# Mutational analysis of a nanobody designed against an actinomycete diphosphokinase

The target is 2-amino-4-hydroxy-6-hydroxymethyldihydropteridine diphosphokinase from Actinomycetes.

Target sequence: MTEPGHRDLLTRPPGTHVPFVLALGANLGEPLTTLRRAVADLRTAPGVGSLRVSPLARTAPVLAPGQAPQPDYLNAVVLGTTTLAPLALLELGRRLETAYHRRRAERWGARTLDVDVITVGDLVVDDPELTLPHPRAHLRAFVLAPWARTDPGAVLPGPDGGPVAELAARAADWDSLHWLGTDWLTGEVQGTAPARPAGGRP

Starting nanobody, numbered sequentially along the chain: QVQLQESGGGLVQPGGSLRLSCAASGFPVSALFLRWYRQAPGEEREFVAFIIGGFGSINYADSVKGRFTISRDNGKNTLYLQMNSLKPEDTAVYFCVANNFTINPSWGQGTQVTVSS

Structure prediction before any mutation:
């Protein structure tokens, strides 16, 4: 029976190390530098550890009708373990976003850094402050594909869940995702310039 | 890197049929995630169908469901789109695209399908 109050699951430290998945995205200023620094900050953050960083991908931005063109996003996923309560992990992500001088946009638009909590353990919680798994994760190849490349056996929990690799391959944005490499945290990375849209001619 | 070449397009009357081919080289189609897209003049590129190796998943856009069939022949390393009961709104350039978790999308050059009204 799994009927605890779901708010308690979000506010209470787990008492052990539990796995988590964060999705990182950046498209403004120096997005590669931004992502590199975000990962470095995570590696030194109290309460998180055992970090595994996915390959880097470039994806097209999702634009609202009439919205000005925006640069492509760079995306990666970070897997790790945490002793933080889920809401404390969310707060860590918000602090990273704030450190790069942009507030989270309330509308679609270019952003300096996005940090999304995708999963914390196998928790399935629908809460106004934090829904786990992230409510749209199952639809997003830019989350699912880097995750599957890092952990090929991963399973997204919840009613919309399933094998992460299968969900990635079925996602509508699957063909828009362009891989930039696995060793992107240091050195040079090729191909960070905007890619052609999915479905365009080569 | 995989290379793709579409063929089989042409002019057909409404209600007719065409079979498009997408020949692949450089990588086996059995290990690829394969999709067909189409684009009419002045319009955005539109998803038509996919077939995903390893998972056995096949899917179609609602506009073509029941009329089009996607398939592949691993021996010929070729993806197919069988198009039946063609309508004027199916007129477009049809593209195939292939990738997987380790290779980036490669697009074919497209093949024109024209359904005369």
């Amino acid at each position: 029976m799994t009927e605890p109050g779901h708010r308690d699951l979000l506010t209470r430290p787990p008492g052990t190390h539990v796995p988590f998945v964060l999705a990182l995205g950046a498209n403004l200023g120096e997005p590669l530098t931004t992502l590199r620094r975000a990962v470095a900050d995570l590696r030194t953050a109290p309460g998180v550890g055992s970090l595994r960083v996915s390959p880097l991908a470039r994806t097209a931005p999702v634009l609202a009708p009439g919205q000005a063109p925006q640069p492509d996003y760079l995306n990666a996923v970070v897997l790790g373990t945490t002793t933080l309560a889920p809401l404390a992990l969310l707060e860590l992500g918000r602090r990273l976003e704030t450190a790069y001088h942009r507030r989270r946009a309330e509308r679609w638009g270019a952003r300096t850094l996005d940090v999304d909590v995708i999963t914390v353990g196998d928790l399935v919680v629908d809460d106004p402050e934090l829904t786990l798994p992230h409510p749209r994760a199952h639809l997003r190849a830019f989350v699912l594909a880097p995750w599957a490349r890092t952990d090929p056996g991963a399973v997204l929990p919840g009613p919309d869940g399933g094998p992460v690799a299968e969900l990635a391959a079925r996602a509508a944005d699957w063909d828009s995702l362009h891989w930039l490499g696995t060793d992107w945290l240091t050195g040079e990375v090729q191909g960070t310039a905007p890619a052609r849209p999915a479905g365009g001619r080569p | 890197q995989v290379q793709l070449q579409e063929s089989g397009g042409g002019l057909v009357q409404p209600g007719g049929s065409l079979r498009l081919s997408c020949a692949a080289s450089g990588f086996p189609v059995s290990a690829l995630f394969l999709r067909w897209y189409r684009q009419a003049p002045g319009e955005e590129r539109e998803f038509v169908a996919f077939i995903i190796g390893g998972f056995g998943s096949i899917n179609y856009a609602d506009s073509v469901k029941g009329r089009f069939t996607i398939s592949r022949d691993n021996g010929k390393n070729t993806l197919y789109l069988q198009m039946n009961s063609l309508k004027p709104e199916d007129t477009a350039v049809y593209f195939c695209v292939a990738n997987n978790f380790t290779i980036n999308p490669s697009w074919g050059q497209g093949t024109q399908v024209t359904v005369s009204s």

All structures and outcomes described here come from computational prediction and scoring of the interface, not from measurement.

## 1. Positions 35 and 104

With leucine in place of the nanobody's Arg35 (CDR1) and threonine in place of Asn104 (CDR3), the mutant is strongly disfavored by the calculation, and the starting design remains the incumbent. Arg35 forms a salt bridge with target Asp175, while Asn104 hydrogen-bonds to target His178 and the Trp179 backbone. Leucine cannot supply the salt bridge, but the mutant has no reliable docking geometry and neither mutation is tested alone.

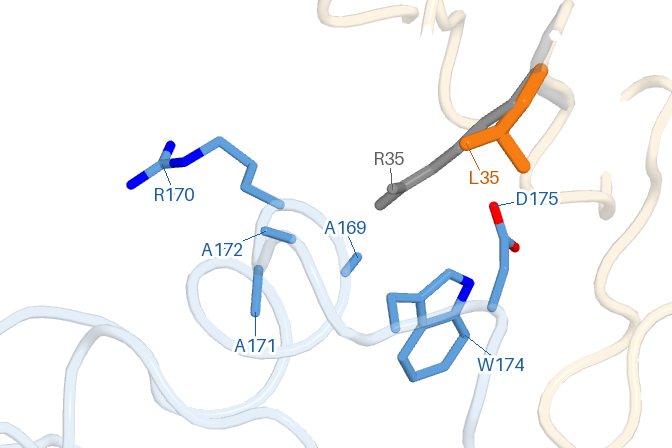
Leucine in place of Arg35, overlaid on the incumbent's pose near target Ala169, Trp174 and Asp175, with the old side chain gray, the new one orange and target residues blue. These views use one predicted model apiece and draw its polar contacts as dashes; the text counts only contacts that most of the models share.

## 2. Position 101

Methionine in place of Phe101 in CDR3 is far inferior by the score. The phenyl ring occupies a largely nonpolar patch formed by target Ala145, Ala148, Arg149, Ala165, Ala168 and Trp174, all in helices. With methionine the nanobody cannot be placed with confidence, perhaps because a flexible, unbranched chain anchors it poorly.

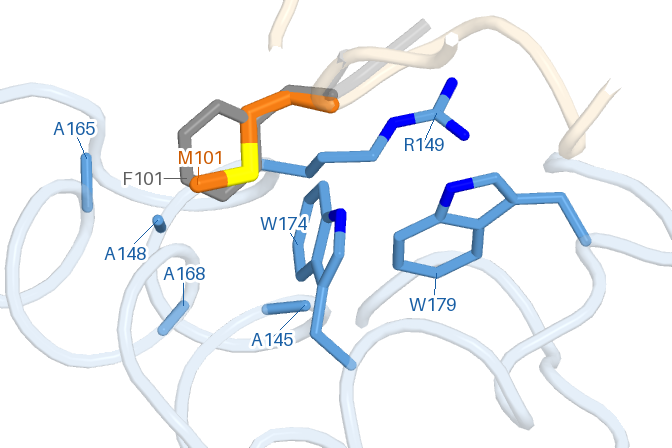
Methionine in place of Phe101, with target Ala145, Ala148, Arg149 and Trp174.

## 3. Positions 33 and 99

The calculation strongly favors histidine in place of Phe33 (CDR1) together with arginine in place of Asn99 (CDR3), and this mutant becomes the incumbent. His33 rests against target Ala169 and Trp174, as phenylalanine does. Whereas Asn99 reaches only target Trp174, the longer arginine contacts both Trp174 and Leu177 and hydrogen-bonds to their backbones. That reach plausibly outweighs a lost hydrogen bond between binder Asn104 and target His178, although the two mutations are not separated here.

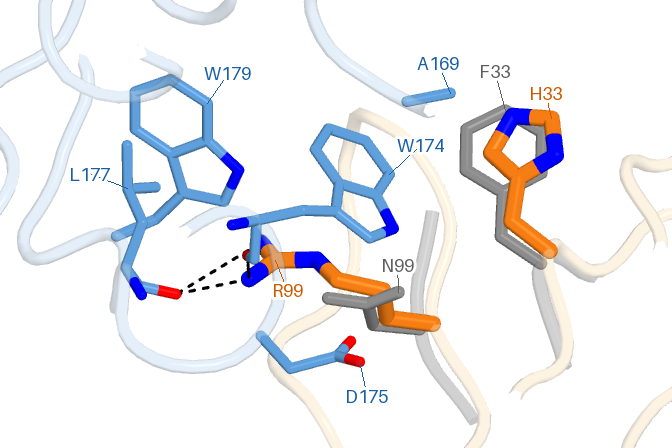
Arginine in place of Asn99 and histidine in place of Phe33, with target Ala169, Trp174 and Leu177.

## 4. Position 33

Glutamate in place of His33 is strongly disfavored. It only grazes target Ala169 and Trp174, which suggests that a carboxylate suits this nonpolar surface less well than a ring. Binder Arg35 also loses a hydrogen bond to the target's Ala171 backbone, and Arg99 no longer lies against target Leu177.

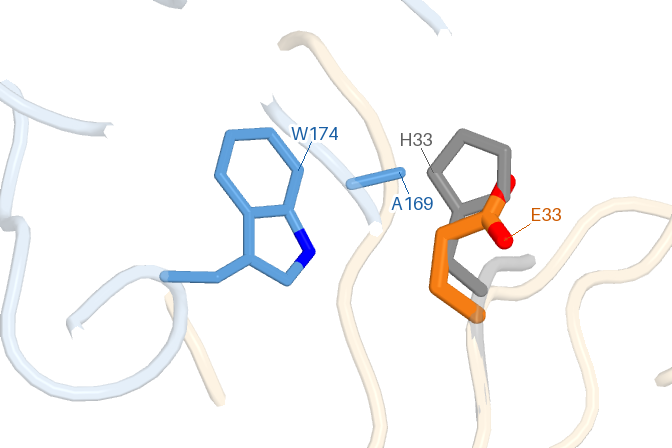
Glutamate in place of His33, with target Ala169 and Trp174.

## 5. Positions 97, 99, 103 and 104

A CDR3 mutant with isoleucine in place of Val97, serine in place of Arg99, arginine in place of Ile103 and alanine in place of Asn104 is far inferior to the incumbent by the score. No dependable complex is predicted. Shortening residues 99 and 104 probably weakens contact with target Trp174 and the Leu177–Trp179 segment, but individual effects cannot be assigned.

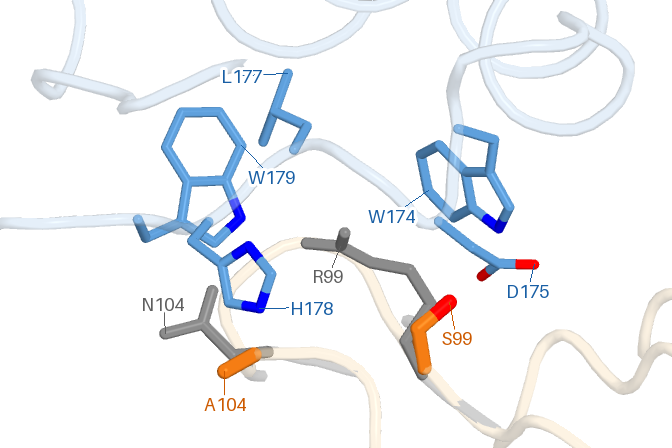
Serine in place of Arg99 and alanine in place of Asn104, overlaid on the incumbent's pose near target Trp174, Leu177, His178 and Trp179.

## 6. Positions 33, 101, 103 and 104

Phenylalanine in place of His33, isoleucine in place of Phe101, tryptophan in place of Ile103 and valine in place of Asn104 are together strongly disfavored. The last three alter CDR3 residues that meet target Trp179. Because the mutant's placement is uncertain, contacts cannot identify the cause.

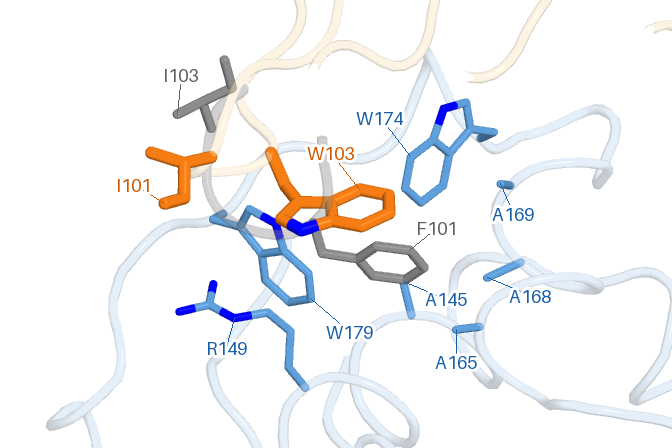
Isoleucine in place of Phe101 and tryptophan in place of Ile103, overlaid on the incumbent's pose near target Arg149, Trp174 and Trp179.

## 7. Positions 59 and 104

Combining glutamine in place of Asn59 (CDR2) with tyrosine in place of Asn104 gives a far inferior score and no trustworthy pose. Asn59 has no persistent target contact, whereas Asn104 lies against target His178 and Trp179. A poor fit of the bulky tyrosine is therefore the likelier, though unproven, explanation.

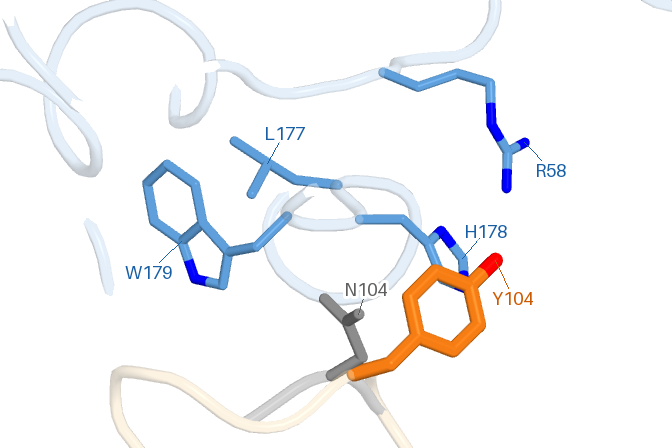
Tyrosine in place of Asn104, overlaid on the incumbent's pose near target Arg58, His178 and Trp179.

## 8. Position 101

Isoleucine in place of Phe101, now alone, is favored by the calculation and carried forward. It gives up target Ala165 and Ala168 but retains Ala145, Ala148, Arg149 and Trp174, and its backbone still hydrogen-bonds to Trp179. A compact, branched side chain may fit this patch better despite covering less of it. Elsewhere, binder Arg45 comes against target Arg201, a like-charge pairing of unclear value.

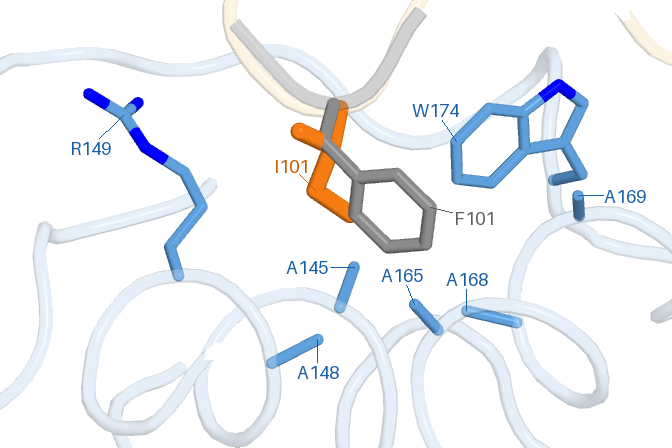
Isoleucine in place of Phe101, with target Ala145, Ala148, Arg149 and Trp174.

## 9. Positions 97 and 103

Threonine in place of Val97 with arginine in place of Ile103 is strongly disfavored. The nanobody shifts on the target, and neither new residue makes a lasting contact. Binder residues 37 and 97 stop packing against target Asp175, and Thr102 leaves target Arg149. Either polar replacement might disturb the CDR3 conformation.

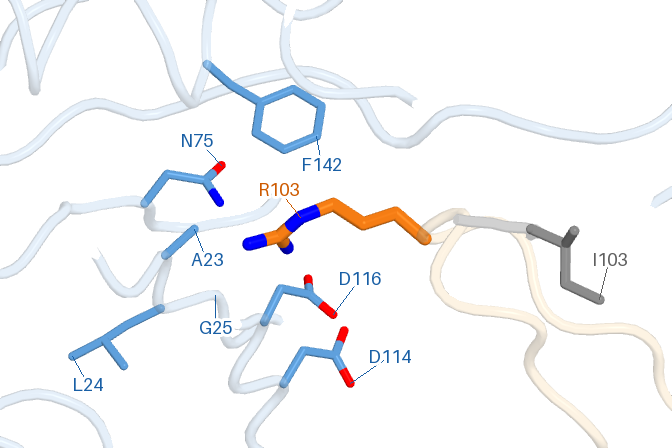
Arginine in place of Ile103, with the incumbent overlaid on the mutant's pose near target Asn75, Asp114, Asp116 and Phe142.

## 10. Positions 103 and 104

The mutant with threonine in place of Ile103 and serine in place of Asn104 is inferior by the score. Serine keeps the hydrogen bond to the target's Trp179 backbone but no longer packs against that residue. A new hydrogen bond from the Thr103 backbone to target Trp179 apparently does not compensate.

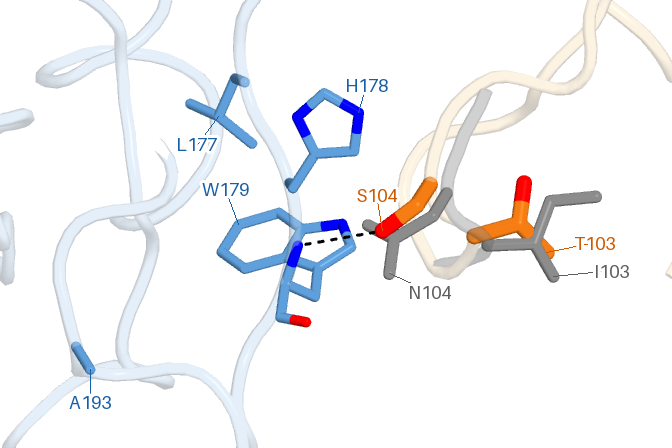
Serine in place of Asn104 and threonine in place of Ile103, with target Leu177, His178 and Trp179.

## 11. Positions 29, 53, 101 and 102

Phenylalanine in place of Val29 (CDR1), serine in place of Gly53 (CDR2), leucine in place of Ile101 and phenylalanine in place of Thr102 yield a superior score and a new incumbent. Residues 29 and 53 remain off the interface, Leu101 reproduces the isoleucine contacts, and the pairing of binder Arg45 with target Arg201 disappears. Phe102 may offer target Arg149 a broader surface than threonine does, but no single mutation can be credited.

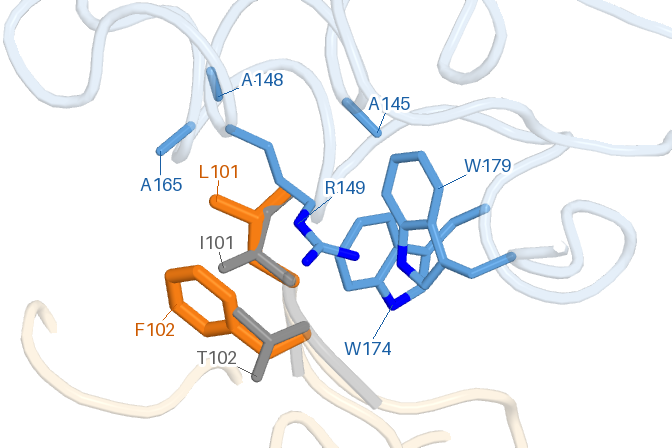
Leucine in place of Ile101 and phenylalanine in place of Thr102, with target Arg149, Trp174 and Trp179.

## 12. Positions 31, 33, 101 and 102

Serine in place of Ala31, phenylalanine in place of both His33 and Leu101, and threonine in place of Phe102 are jointly disfavored. Residue 31 in CDR1 makes no stable target contact, and residue 33 keeps its partners. Phe101 regains target Ala165 and Ala168, while Thr102 only brushes target Arg149 and Trp179. Wider coverage at position 101 thus does not ensure a better design.

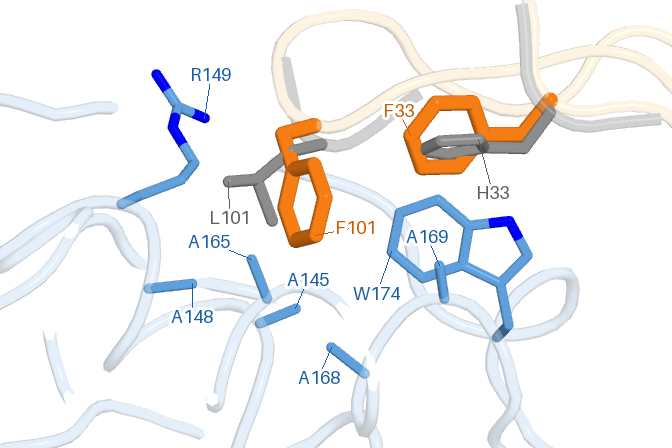
Phenylalanine in place of both Leu101 and His33, with target Ala165, Ala168, Ala169 and Trp174.

## 13. Position 103

Valine in place of Ile103 is about equivalent by the score, so the incumbent is retained. Both side chains make only marginal contact with target Trp179, consistent with little effect from removing one carbon.

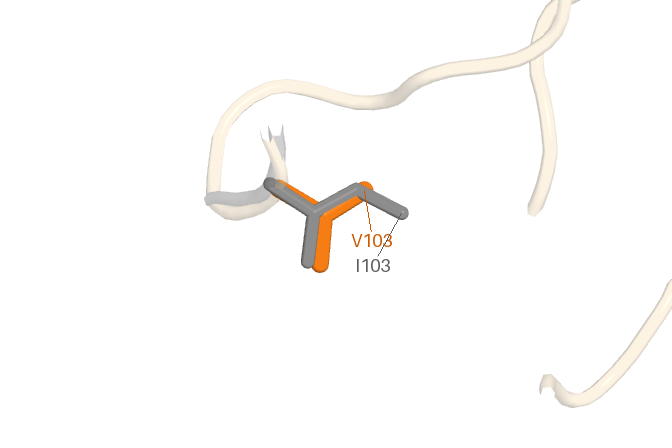
Valine in place of Ile103, with no target residue near enough to be drawn.

## 14. Positions 33, 55, 101 and 102

With phenylalanine in place of both His33 and Leu101, tyrosine in place of Phe55 (CDR2) and threonine in place of Phe102, the design is far inferior by the score. Tyr55 keeps target Glu166 and adds Ala165, while Thr102 again has scant contact with target Arg149. Three mutations are shared with mutant 12, and the contacts do not explain the larger penalty here.

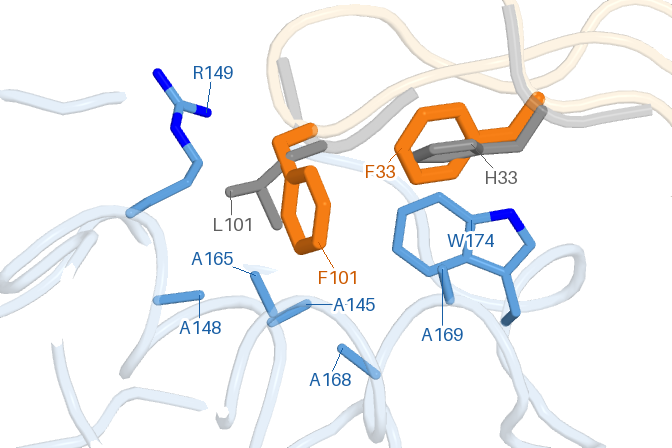
Phenylalanine in place of both Leu101 and His33, with target Arg149, Ala165, Ala169 and Trp174.

## 15. Position 105

Asparagine in place of Pro105 in CDR3 is disfavored by the calculation. It exchanges packing against target Asp175 and His178 for hydrogen bonds to Asp175. Proline's fit and its restraint of the loop may be worth more than these bonds, which must compete with water.

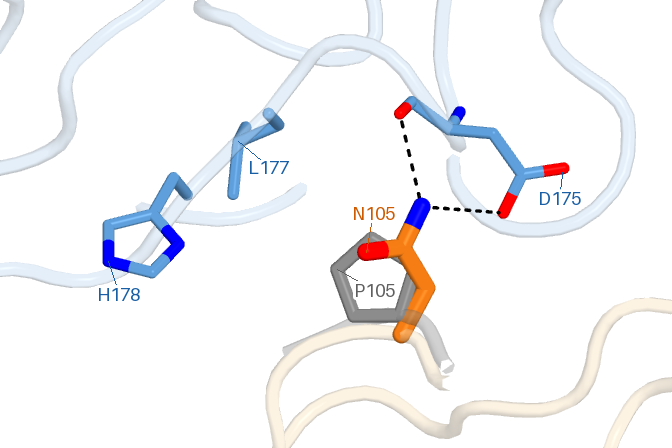
Asparagine in place of Pro105, with target Asp175, Leu177 and His178.

## 16. Position 99

Lysine in place of Arg99 is inferior by the score. It still touches target Trp174 and bonds to the Leu177 backbone, but loses the Trp174 backbone bond and the packing against Asp175 and Leu177. Since the charge is conserved, arginine's advantage probably lies in its flat guanidinium group and multiple hydrogen-bond donors.

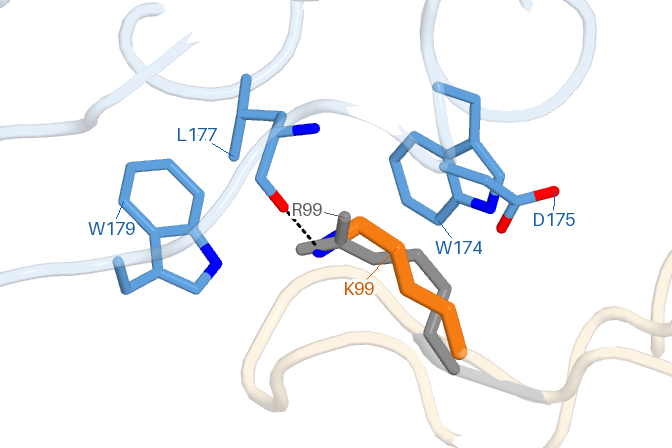
Lysine in place of Arg99, with target Trp174, Asp175 and Leu177.

## Final design and target preferences

Mutant 11 is the best overall and is strongly favored over the starting design. It carries Phe29, His33, Ser53, Arg99, Leu101 and Phe102, and its interface is predicted with confidence.

Final sequence: QVQLQESGGGLVQPGGSLRLSCAASGFPFSALHLRWYRQAPGEEREFVAFIISGFGSINYADSVKGRFTISRDNGKNTLYLQMNSLKPEDTAVYFCVARNLFINPSWGQGTQVTVSS

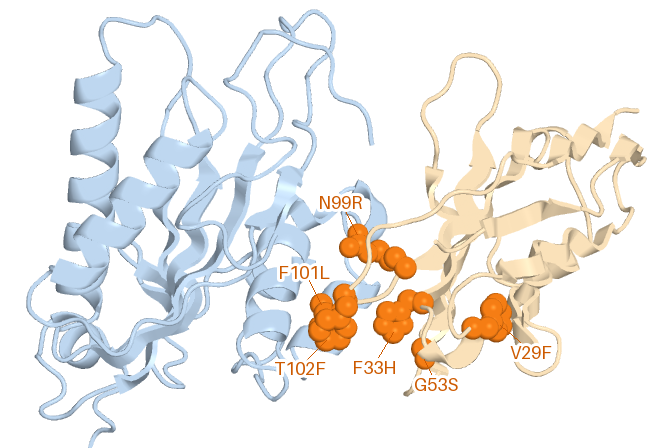
The final complex, with the target pale blue, the nanobody pale orange and side chains that differ from the start as orange spheres.

The predictions favor a binder that grips the target from Trp174 to Trp179 and covers the adjoining helices. In the favored arrangement, binder Arg35 and Tyr37 supply a salt bridge and a hydrogen bond to target Asp175, against which Val97 and Pro105 also pack. Binder Arg99 bridges the target's Trp174 and Leu177 backbones, and Asn104 both touches and hydrogen-bonds to target Trp179.

Against the helices, the preferred designs have histidine at binder position 33, a branched aliphatic residue at 101 and, less certainly, an aromatic ring at 102. The hydrophobic CDR2 residues Phe50, Ile52 and Phe55 together cover target Glu166, Ala169 and Arg170.

Single mutations argue against glutamate at 33, lysine at 99, methionine at 101 and asparagine at 105. Replacing Arg35, Val97 or Asn104, or placing arginine at 103, is also disfavored, although that evidence comes only from combined mutations.